Client: The target is ribosomal protein L26 from Hamiltosporidium: MKFNKQVSSSRRKNRKRHFNASEEDRTKTMKCTLSKELRSLYGMRALPICVNDTVEVMRGQFKSIKGRVVEVIYKTYKVHVESCEVTKKSGQKVFMPIYYSNLRIHKLHIDEERMSYINRMVQSKKKVVEITSDTRLEVQ

The starting antibody Fv is: VH: DVQLVESGGGLVQPGGSLRLSCTVSGISGSIVFDTWVRQAPGKGLEYIGYISNLGIERYADSVKGRFTISKDTSKNTVYLQMNSLRAEDTAVYYCARLEFVILNSMLWGQGTLVTVSS VL: DIQMTQSPSTLSASVGDRVTITCQSSQNDDGNIIVSWYQQKPGKAPKLLIYWAKRLQSGVPSRFSGSGSGTEFTLTISSLQPDDFATYYCAGLGYYFLITFGQGTKLEIK

Predicted complex (target, then binder):
């Protein structure tokens, strides 16, 4: 009979995976919808928000303001956007944290990492479409 | 390797129509933009427009309404339909492909000459 | 549409000279304008030299370099060779993937 050592090790590994999966889930959950133009261009409805994206605030006191993403705060699901600032009692201006679901992306910041992400997402969808339309024709 | 071969160029009367073809080898797992670019004799390059593999079409203002880009994926062929041709449309027409994954470069065909004159 | 203004239109130079060609875009987009440089010889399709403003394409001699950001971009040839006499174009890839070419710079032997 095995001693309880394996069970203890398994529980420690499960807590570590849960913590890491939660961080990955938070990153994947912070998808913002794309503008109509971007949806057509990229063939997808939403992408994970990135620093330097240009977004429109869809709700709240900054509704209709467009600005560049300055910071993404995964811990609270909030985003700091240029021109979306409030003045504290001290007179100091700070960014108003905006919940990611209230944002729409109008311009993407494109770098090699993001191109790779978008390409992988398009490849997954294109494979399915090509199998049903183009790749299936090859079999025929 | 992607290869592009244009065909369909020739002599056309003013007011006429002509369809150019571009055979494009290879299917990309990326977003691609199949484009047409023209160059009048002794002049610079002029962008015409594109059709993406997602079906989005965009055109330069100079040719909007007269030129149409289309694609037949079963034949791996991109078309440029040119209507109401004018003498100033005389040019070498290139097809080219821009792949999203490498965004900064186009792969070009060798071009096909279109001459619009009486 | 982005407009790309290229200068000079014609440049006369000798083998061994250092030359610089400038291209200016109509918009300052933080990293959203992708600039490329092309070389074209008579009767041939353009050939890519530089992409992402400064990255050298595989197989292109290292005497070619690109620089710039914001609205101003340059192509530099550090020591001209006989094979470098050609026409050069900048190209701006805009936000919706429309391409705008500069008007070209013809590099002629002096």
């Amino acid at each position: 009979m095995k001693f309880n050592k394996q069970v203890s090790s398994s529980r420690r590994k499960n807590r570590k995976r849960h913590f890491n999966a939660s961080e990955e889930d938070r990153t994947k959950t912070m998808k913002c919808t794309l503008s109509k133009e971007l949806r057509s261009l990229y063939g997808m409805r939403a992408l994970p928000i990135c620093v330097n994206d240009t977004v429109e605030v869809m709700r709240g006191q900054f509704k209709s303001i467009k600005g560049r993403v300055v910071e993404v705060i995964y811990k609270t699901y909030k985003v700091h956007v240029e021109s979306c600032e409030v003045t504290k009692k001290s007179g100091q201006k700070v960014f108003m944290p905006i919940y990611y679901s209230n944002l729409r992306i109008h311009k993407l910041h494109i770098d090699e990492e993001r191109m790779s992400y978008i390409n992988r997402m398009v490849q997954s969808k294109k494979k399915v479409v090509e199998i049903t339309s183009d790749t299936r024709l090859e079999v025929q | 390797d992607v290869q592009l071969v244009e065909s369909g160029g020739g002599l056309v009367q003013p007011g006429g129509s002509l369809r150019l073809s571009c055979t494009v080898s290879g299917i990309s797992g990326s977003i691609v933009f199949d484009t047409w670019v023209r160059q009048a004799p002794g002049k610079g390059l002029e962008y015409i427009g594109y059709i993406s593999n997602l079906g989005i079409e965009r055109y330069a203002d100079s040719v909007k309404g007269r030129f149409t880009i289309s694609k037949d994926t079963s034949k791996n062929t991109v078309y440029l339909q040119m209507n109401s041709l004018r003498a100033e449309d005389t040019a070498v027409y290139y097809c080219a492909r821009l792949e999203f994954v490498i965004l900064n470069s186009m792969l070009w065909g060798q071009g096909t000459l279109v001459t619009v004159s009486s | 549409d982005i407009q790309m203004t290229q200068s000079p239109s014609t440049l006369s130079a000798s083998v061994g000279d250092r030359v610089t060609i400038t291209c200016q875009s109509s918009q300052n987009d933080d990293g959203n304008i992708i600039v490329s440089w092309y070389q074209q010889k008579p009767g041939k399709a353009p050939k890519l030299l530089i992409y992402w403003a400064k990255r050298l394409q595989s197989g292109v001699p290292s005497r070619f370099s690109g620089s710039g950001s914001g609205t101003e971009f340059t192509l530099t040839i550090s020591s001209l060779q006989p094979d470098d006499f050609a026409t050069y174009y900048c190209a701006g890839l805009g936000y919706y993937f429309l391409i705008t070419f500069g008007q070209g710079t013809k590099l002629e032997i002096k």

Consultant: All structures and binding changes here are computed predictions, not laboratory measurements.

Client: With sequential numbering, H: and L: marking the antibody chains and target residues unprefixed, what do H:Tyr50Arg and H:Leu54Gly do in CDR-H2?

Consultant: The modelled interaction gets far weaker. H:Tyr50 originally grazes Leu41, and H:Leu54 rests against Tyr42. The variant has no reliable pose, so I can only infer that adding charge and removing a side chain suits this nonpolar patch poorly.

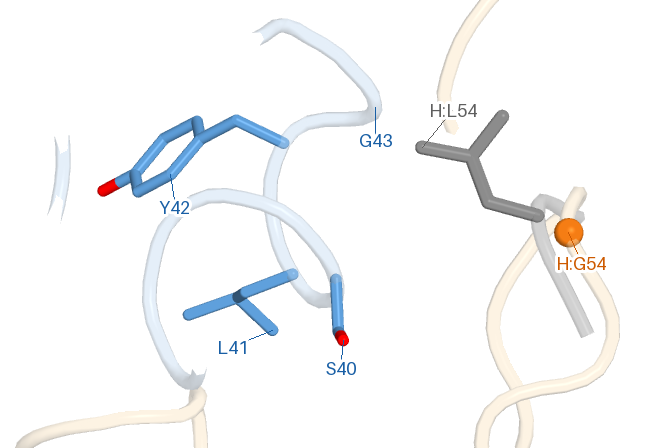
H:Leu54Gly is overlaid on the earlier pose near Leu41 and Tyr42, with the old side chain gray, the new residue orange and the target blue. Each close-up shows one of several predicted models, with close polar atoms joined by dashes; the text follows the consensus of the predictions, so the two can differ.

Client: What about H:Glu99Ile and H:Leu103Ala in CDR-H3?

Consultant: They are predicted to be harmless, but are not kept. Neither residue at H:99 holds a steady contact, and alanine at H:103 still meets Met115, so leucine's length seems dispensable.

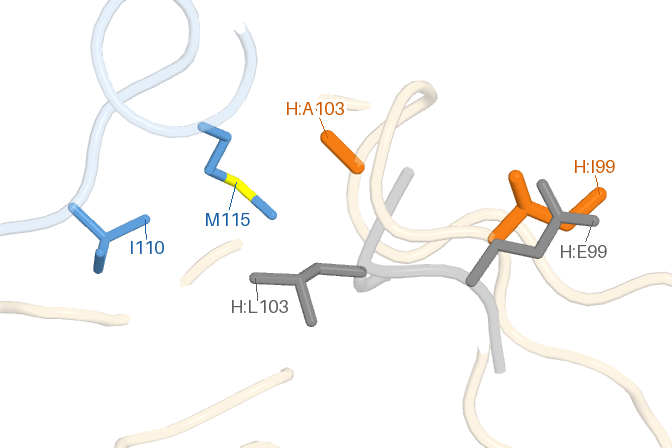
H:Leu103Ala and H:Glu99Ile are shown with Ile110 and Met115.

Client: And H:Ser30Gly with H:Ile31Leu in CDR-H1?

Consultant: That ranks better and becomes the working design. Glycine gives up serine's hydrogen bond to Asn119, but H:Leu31 gains a backbone hydrogen bond to that residue while keeping isoleucine's packing against Tyr42 and Val122. Glycine's flexibility may help the loop settle, though either change could be responsible.

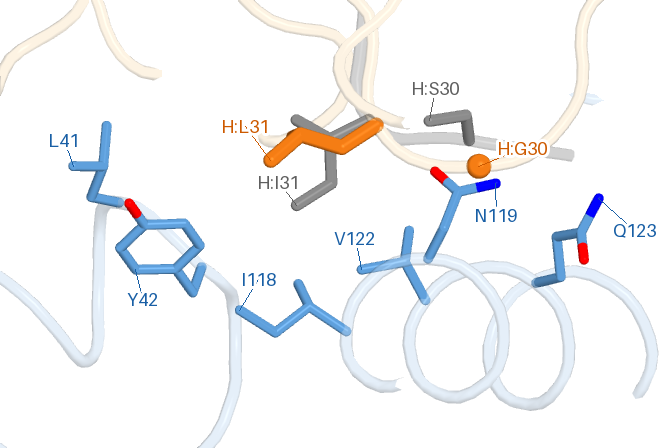
H:Ile31Leu and H:Ser30Gly appear with Tyr42, Asn119 and Val122.

Client: How do H:Leu54Phe in CDR-H2 and H:Phe100Val in CDR-H3 fare?

Consultant: They rank about level with the working design, which stays. In a shifted pose, the new ring at H:54 reaches beyond Tyr42 to Gly43, Val122, Val139 and Gln140. Valine at H:100 keeps Met115 but loses Tyr42 and Ile118, so gains and losses may cancel.

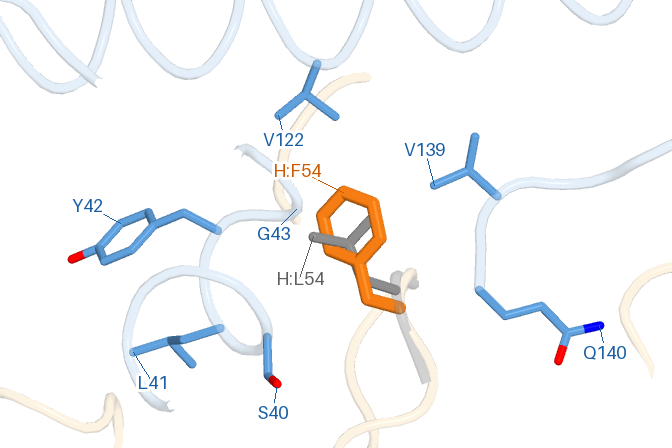
H:Leu54Phe is shown with Tyr42, Gly43, Val122, Val139 and Gln140.

Client: What happens with H:Tyr50Asp and H:Asn53Asp in CDR-H2?

Consultant: This is expected to be a much weaker binder. H:Asp53 turns a glancing contact with Lys126 into a salt bridge, but H:Asp50 loses touch with Leu41. The bond from H:Leu31 to Asn119 also goes, as does H:Leu54's packing on Tyr42. An exposed salt bridge probably cannot repay those losses.

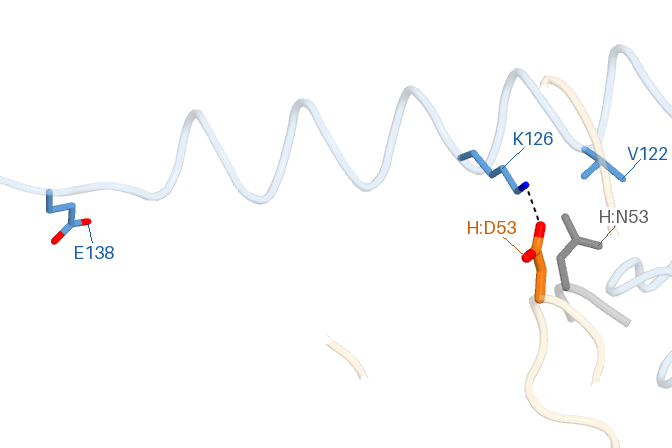
H:Asn53Asp appears with Val122, Lys126 and Glu138.

Client: And H:Ile56Ala in CDR-H2 with L:Tyr96Asp in CDR-L3?

Consultant: The pair scores above the working design and is carried forward. Alanine lets go of Ser40 but stays against Leu41, while aspartate only brushes Leu41, where tyrosine packed. The pose moves: L:Ile34 meets Ile110, L:Trp52 meets Asp111, and H:Phe100 trades its Tyr42 and Ile118 contacts for a backbone hydrogen bond to Asn119. Less bulk around Leu41 may allow a better overall fit.

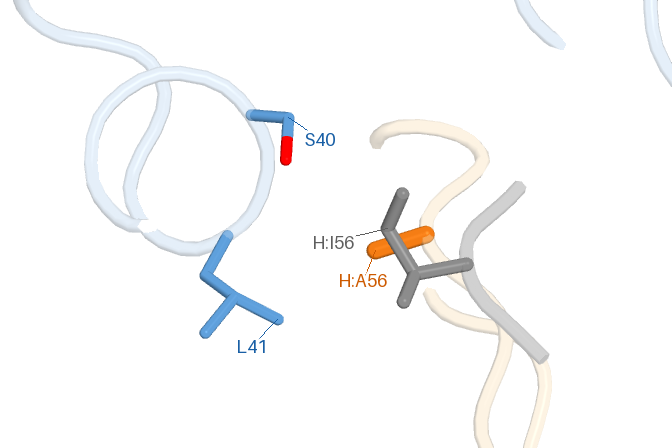
H:Ile56Ala is shown with Ser40 and Leu41.

Client: What comes of H:Gly29Asp in CDR-H1 and H:Met106Ala in CDR-H3?

Consultant: This step ranks worse. Aspartate lies against Gln123, which glycine only skimmed, and H:106 has no stable target contact either way. H:Phe100 regains Tyr42 and Ile118 but loses its Asn119 bond, and L:Tyr95 leaves Leu108. The cost may be indirect, through loop shape.

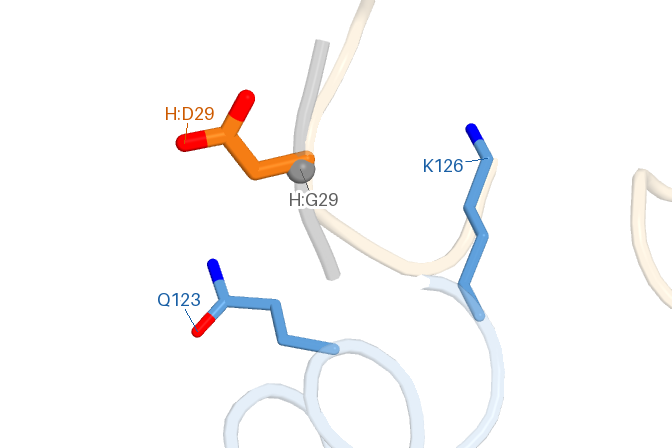
H:Gly29Asp appears with Gln123 and Lys126.

Client: How about H:Gly55Tyr in CDR-H2 and L:Arg55Val in CDR-L2?

Consultant: Together they are predicted to be harmful. L:Arg55 packs against Glu112 and forms a salt bridge with it, whereas the short, neutral valine does neither. H:55 engages nothing steadily before or after. The lost charge pair is a plausible cause, though replacing glycine could also strain its loop.

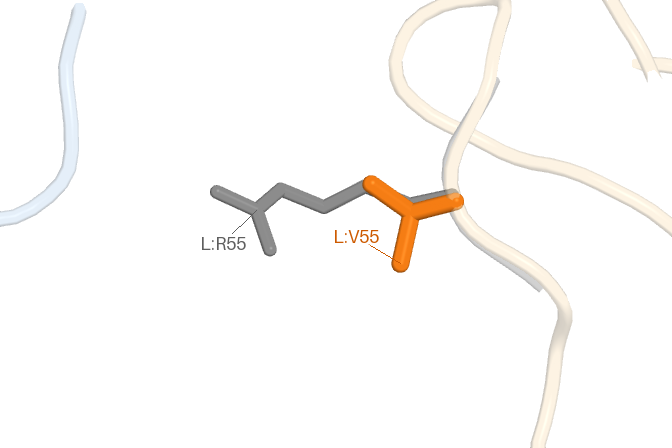
L:Arg55Val is shown with the old binder overlaid on the new pose and no target residue near enough to draw.

Client: And L:Asp29Glu with L:Ile34Thr in CDR-L1?

Consultant: The modelled interaction gets stronger, and both join the working design. As before, L:29 just grazes Lys107 and L:34 sits against Ile110. H:Phe100 recovers Ile118 while losing its backbone bond to Asn119. These contacts do not clearly explain the gain.

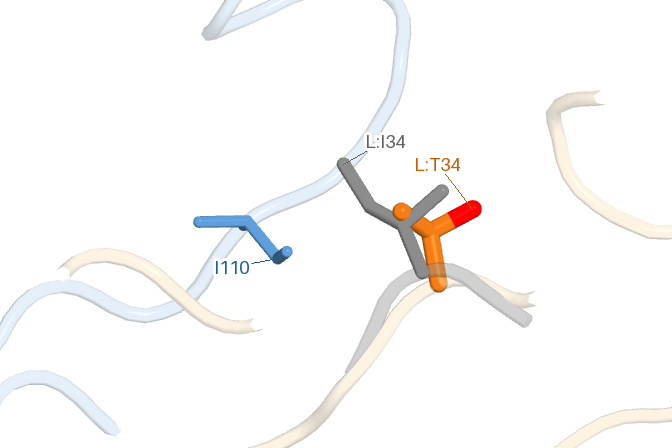
L:Ile34Thr appears with Ile110.

Client: What if H:Phe100Val is paired with L:Thr34Val?

Consultant: The ranking hardly moves, so neither is adopted. H:Val100 retains only Met115, giving up Tyr42, Ile118 and Asn119. L:Val34, shaped much like threonine, keeps Ile110, which L:Trp52 now also touches. Both steps containing H:Phe100Val come out level, suggesting that the ring is not essential.

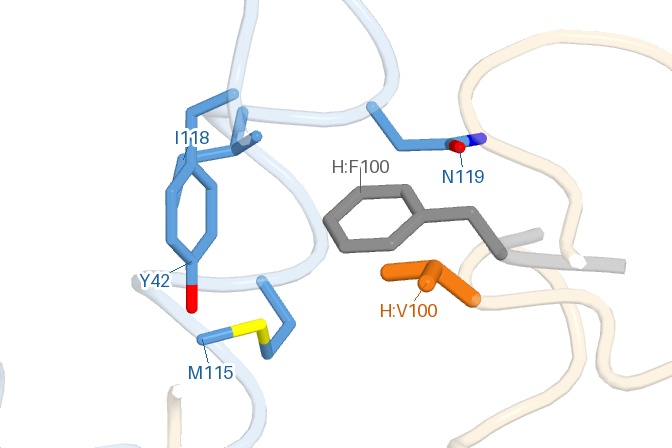
H:Phe100Val is shown with Tyr42, Met115, Ile118 and Asn119.

Client: What do H:Gly29Ala in CDR-H1 and H:Arg58Lys in CDR-H2 do?

Consultant: They are predicted to be neutral, and the working design stands. Alanine, like glycine, only skims Gln123. Lysine forms a salt bridge with Glu37, which arginine scarcely reached, but H:Asp34 now lies near Glu130. Repulsion between those acids may offset the new attraction.

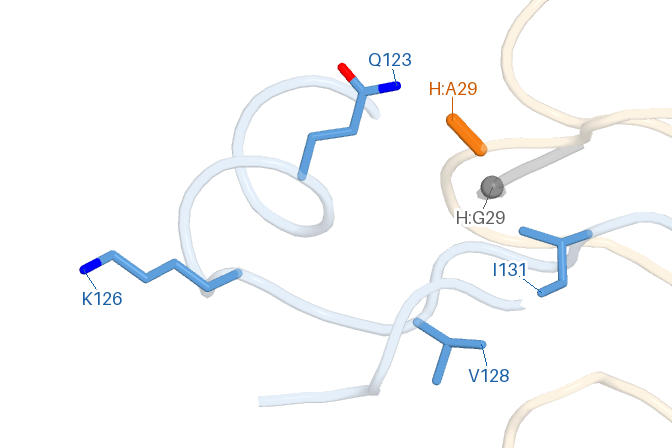
H:Gly29Ala appears with Gln123, Lys126 and Val128.

Client: And L:Thr34Gly in CDR-L1 with L:Phe97Asn in CDR-L3?

Consultant: That scores far below the working design. Glycine has no side chain to offer Ile110, and polar asparagine hardly reaches Leu41 and Tyr42, which phenylalanine covered. The pose shifts, separating L:Asp30 from Lys107 and L:Asn32 from His109. Stripping packing from both patches probably unseats the light chain.

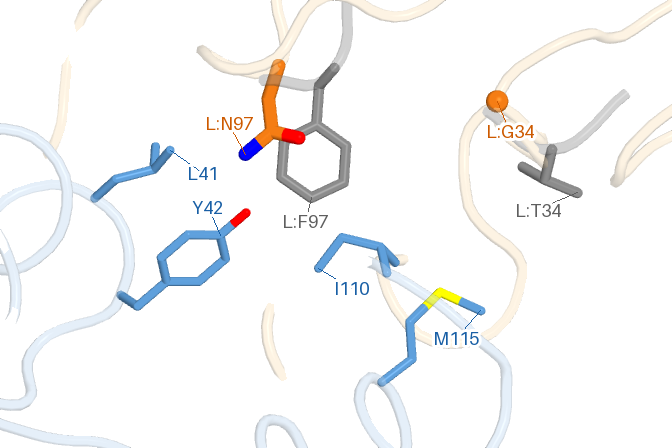
L:Phe97Asn and L:Thr34Gly are shown with Leu41, Tyr42 and Ile110.

Client: How does H:Val101Thr in CDR-H3 fare with L:Tyr95Gln in CDR-L3?

Consultant: A weaker binder is expected. Threonine sits more snugly on Asn119 than valine did. Glutamine keeps Lys107 and hydrogen-bonds to the Leu108 backbone, but loses tyrosine's packing on Leu38 and Leu108 and the backbone bond to Tyr42. In the altered pose, L:Asp30 pairs with Arg68 instead of Lys107. The leucines may prefer a ring to a polar amide.

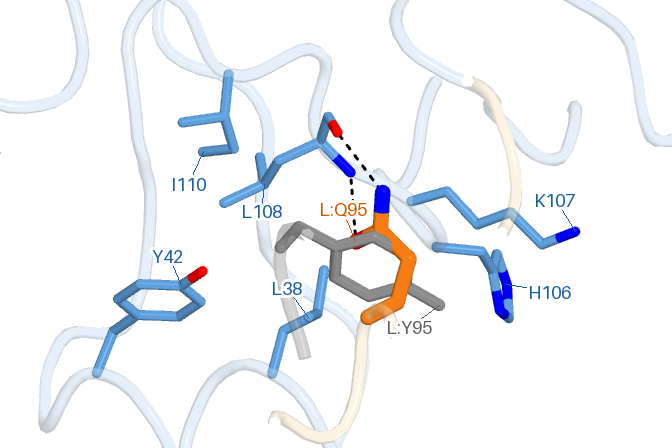
L:Tyr95Gln appears with Leu38, Tyr42, Lys107 and Leu108.

Client: What about L:Trp52Asn in CDR-L2 with L:Tyr95Trp?

Consultant: The variant ranks worse. L:Trp52 spans Asp111, Glu112 and Met115, whereas asparagine merely brushes Glu112. As the pose moves, tryptophan at L:95 keeps Leu38 and Lys107 and adds Glu37 and Leu41, but loses Leu108 and the Tyr42 bond. Either lost surface at L:52 or extra bulk at L:95 could account for it.

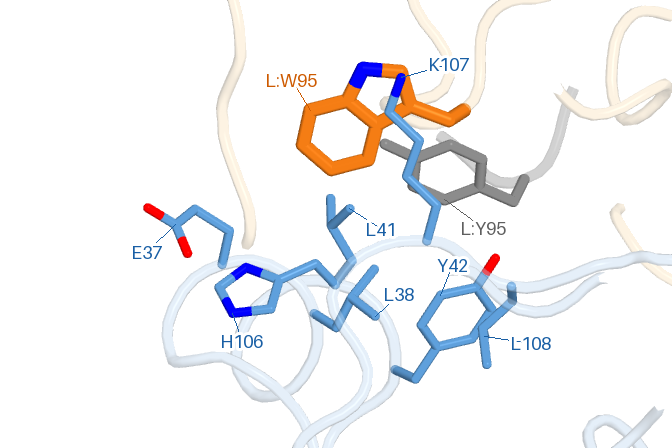
L:Tyr95Trp is shown with Glu37, Leu38, Leu41 and Lys107.

Client: And L:Asp30Leu with L:Asn32Asp in CDR-L1?

Consultant: The modelled interaction weakens. Leucine cannot maintain the salt bridge to Lys107. L:Asn32 hydrogen-bonds to His109 and the Ile110 backbone and packs against both residues, while aspartate holds no steady contact, perhaps because it lacks the amide's hydrogen-bond donor. The negative charge apparently cannot simply move along the loop.

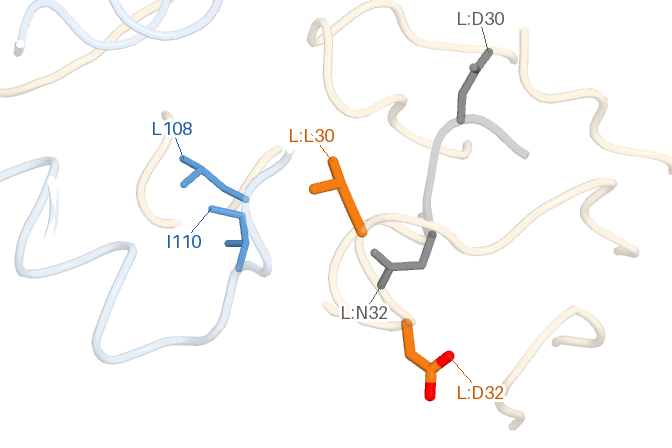
L:Asn32Asp and L:Asp30Leu appear with Leu108 and Ile110, the old binder overlaid on the new pose.

Client: Which design is best overall?

Consultant: The one carrying H:Ser30Gly, H:Ile31Leu, H:Ile56Ala, L:Asp29Glu, L:Ile34Thr and L:Tyr96Asp. It ranks far better than the start, with a confidently predicted interface: VH: DVQLVESGGGLVQPGGSLRLSCTVSGISGGLVFDTWVRQAPGKGLEYIGYISNLGAERYADSVKGRFTISKDTSKNTVYLQMNSLRAEDTAVYYCARLEFVILNSMLWGQGTLVTVSS VL: DIQMTQSPSTLSASVGDRVTITCQSSQNEDGNITVSWYQQKPGKAPKLLIYWAKRLQSGVPSRFSGSGSGTEFTLTISSLQPDDFATYYCAGLGYDFLITFGQGTKLEIK

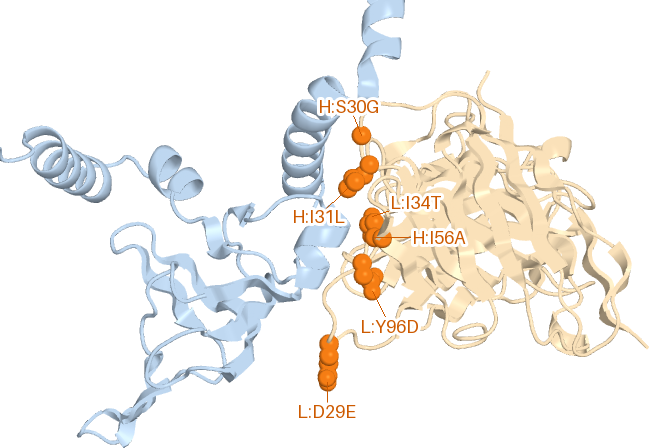
The final complex shows the target in pale blue, the binder in pale orange and the side chains that differ from the start as orange spheres.

Client: So what does this target want from a binder?

Consultant: Since the changes come in pairs, single-position preferences are inferences. The predictions favor light-chain aromatics on the target's nonpolar surfaces: L:Phe97 on Leu41 and Tyr42, L:Tyr95 on Leu38 and Leu108, and L:Trp52 by Met115. Around them, they favor matched polar partners, with acidic L:Asp30 for Lys107, basic L:Arg55 for Glu112, and the L:Asn32 amide for His109 and the Ile110 backbone. A small branched side chain at L:34, threonine or valine, suits Ile110.

In the heavy chain, H:Tyr50 and a small H:Ala56 meet Leu41, and H:Gly30 with H:Leu31 is preferred to the starting pair. H:Phe100 and H:Leu103 cover Met115, though smaller nonpolar residues appear tolerated there.

The predictions disfavor charge at H:50, small polar replacements for L:Trp52, L:Tyr95 or L:Phe97, and breaking the salt bridges to Lys107 and Glu112. Variants that add bridges to Lys126 or Glu37 bring no net predicted gain.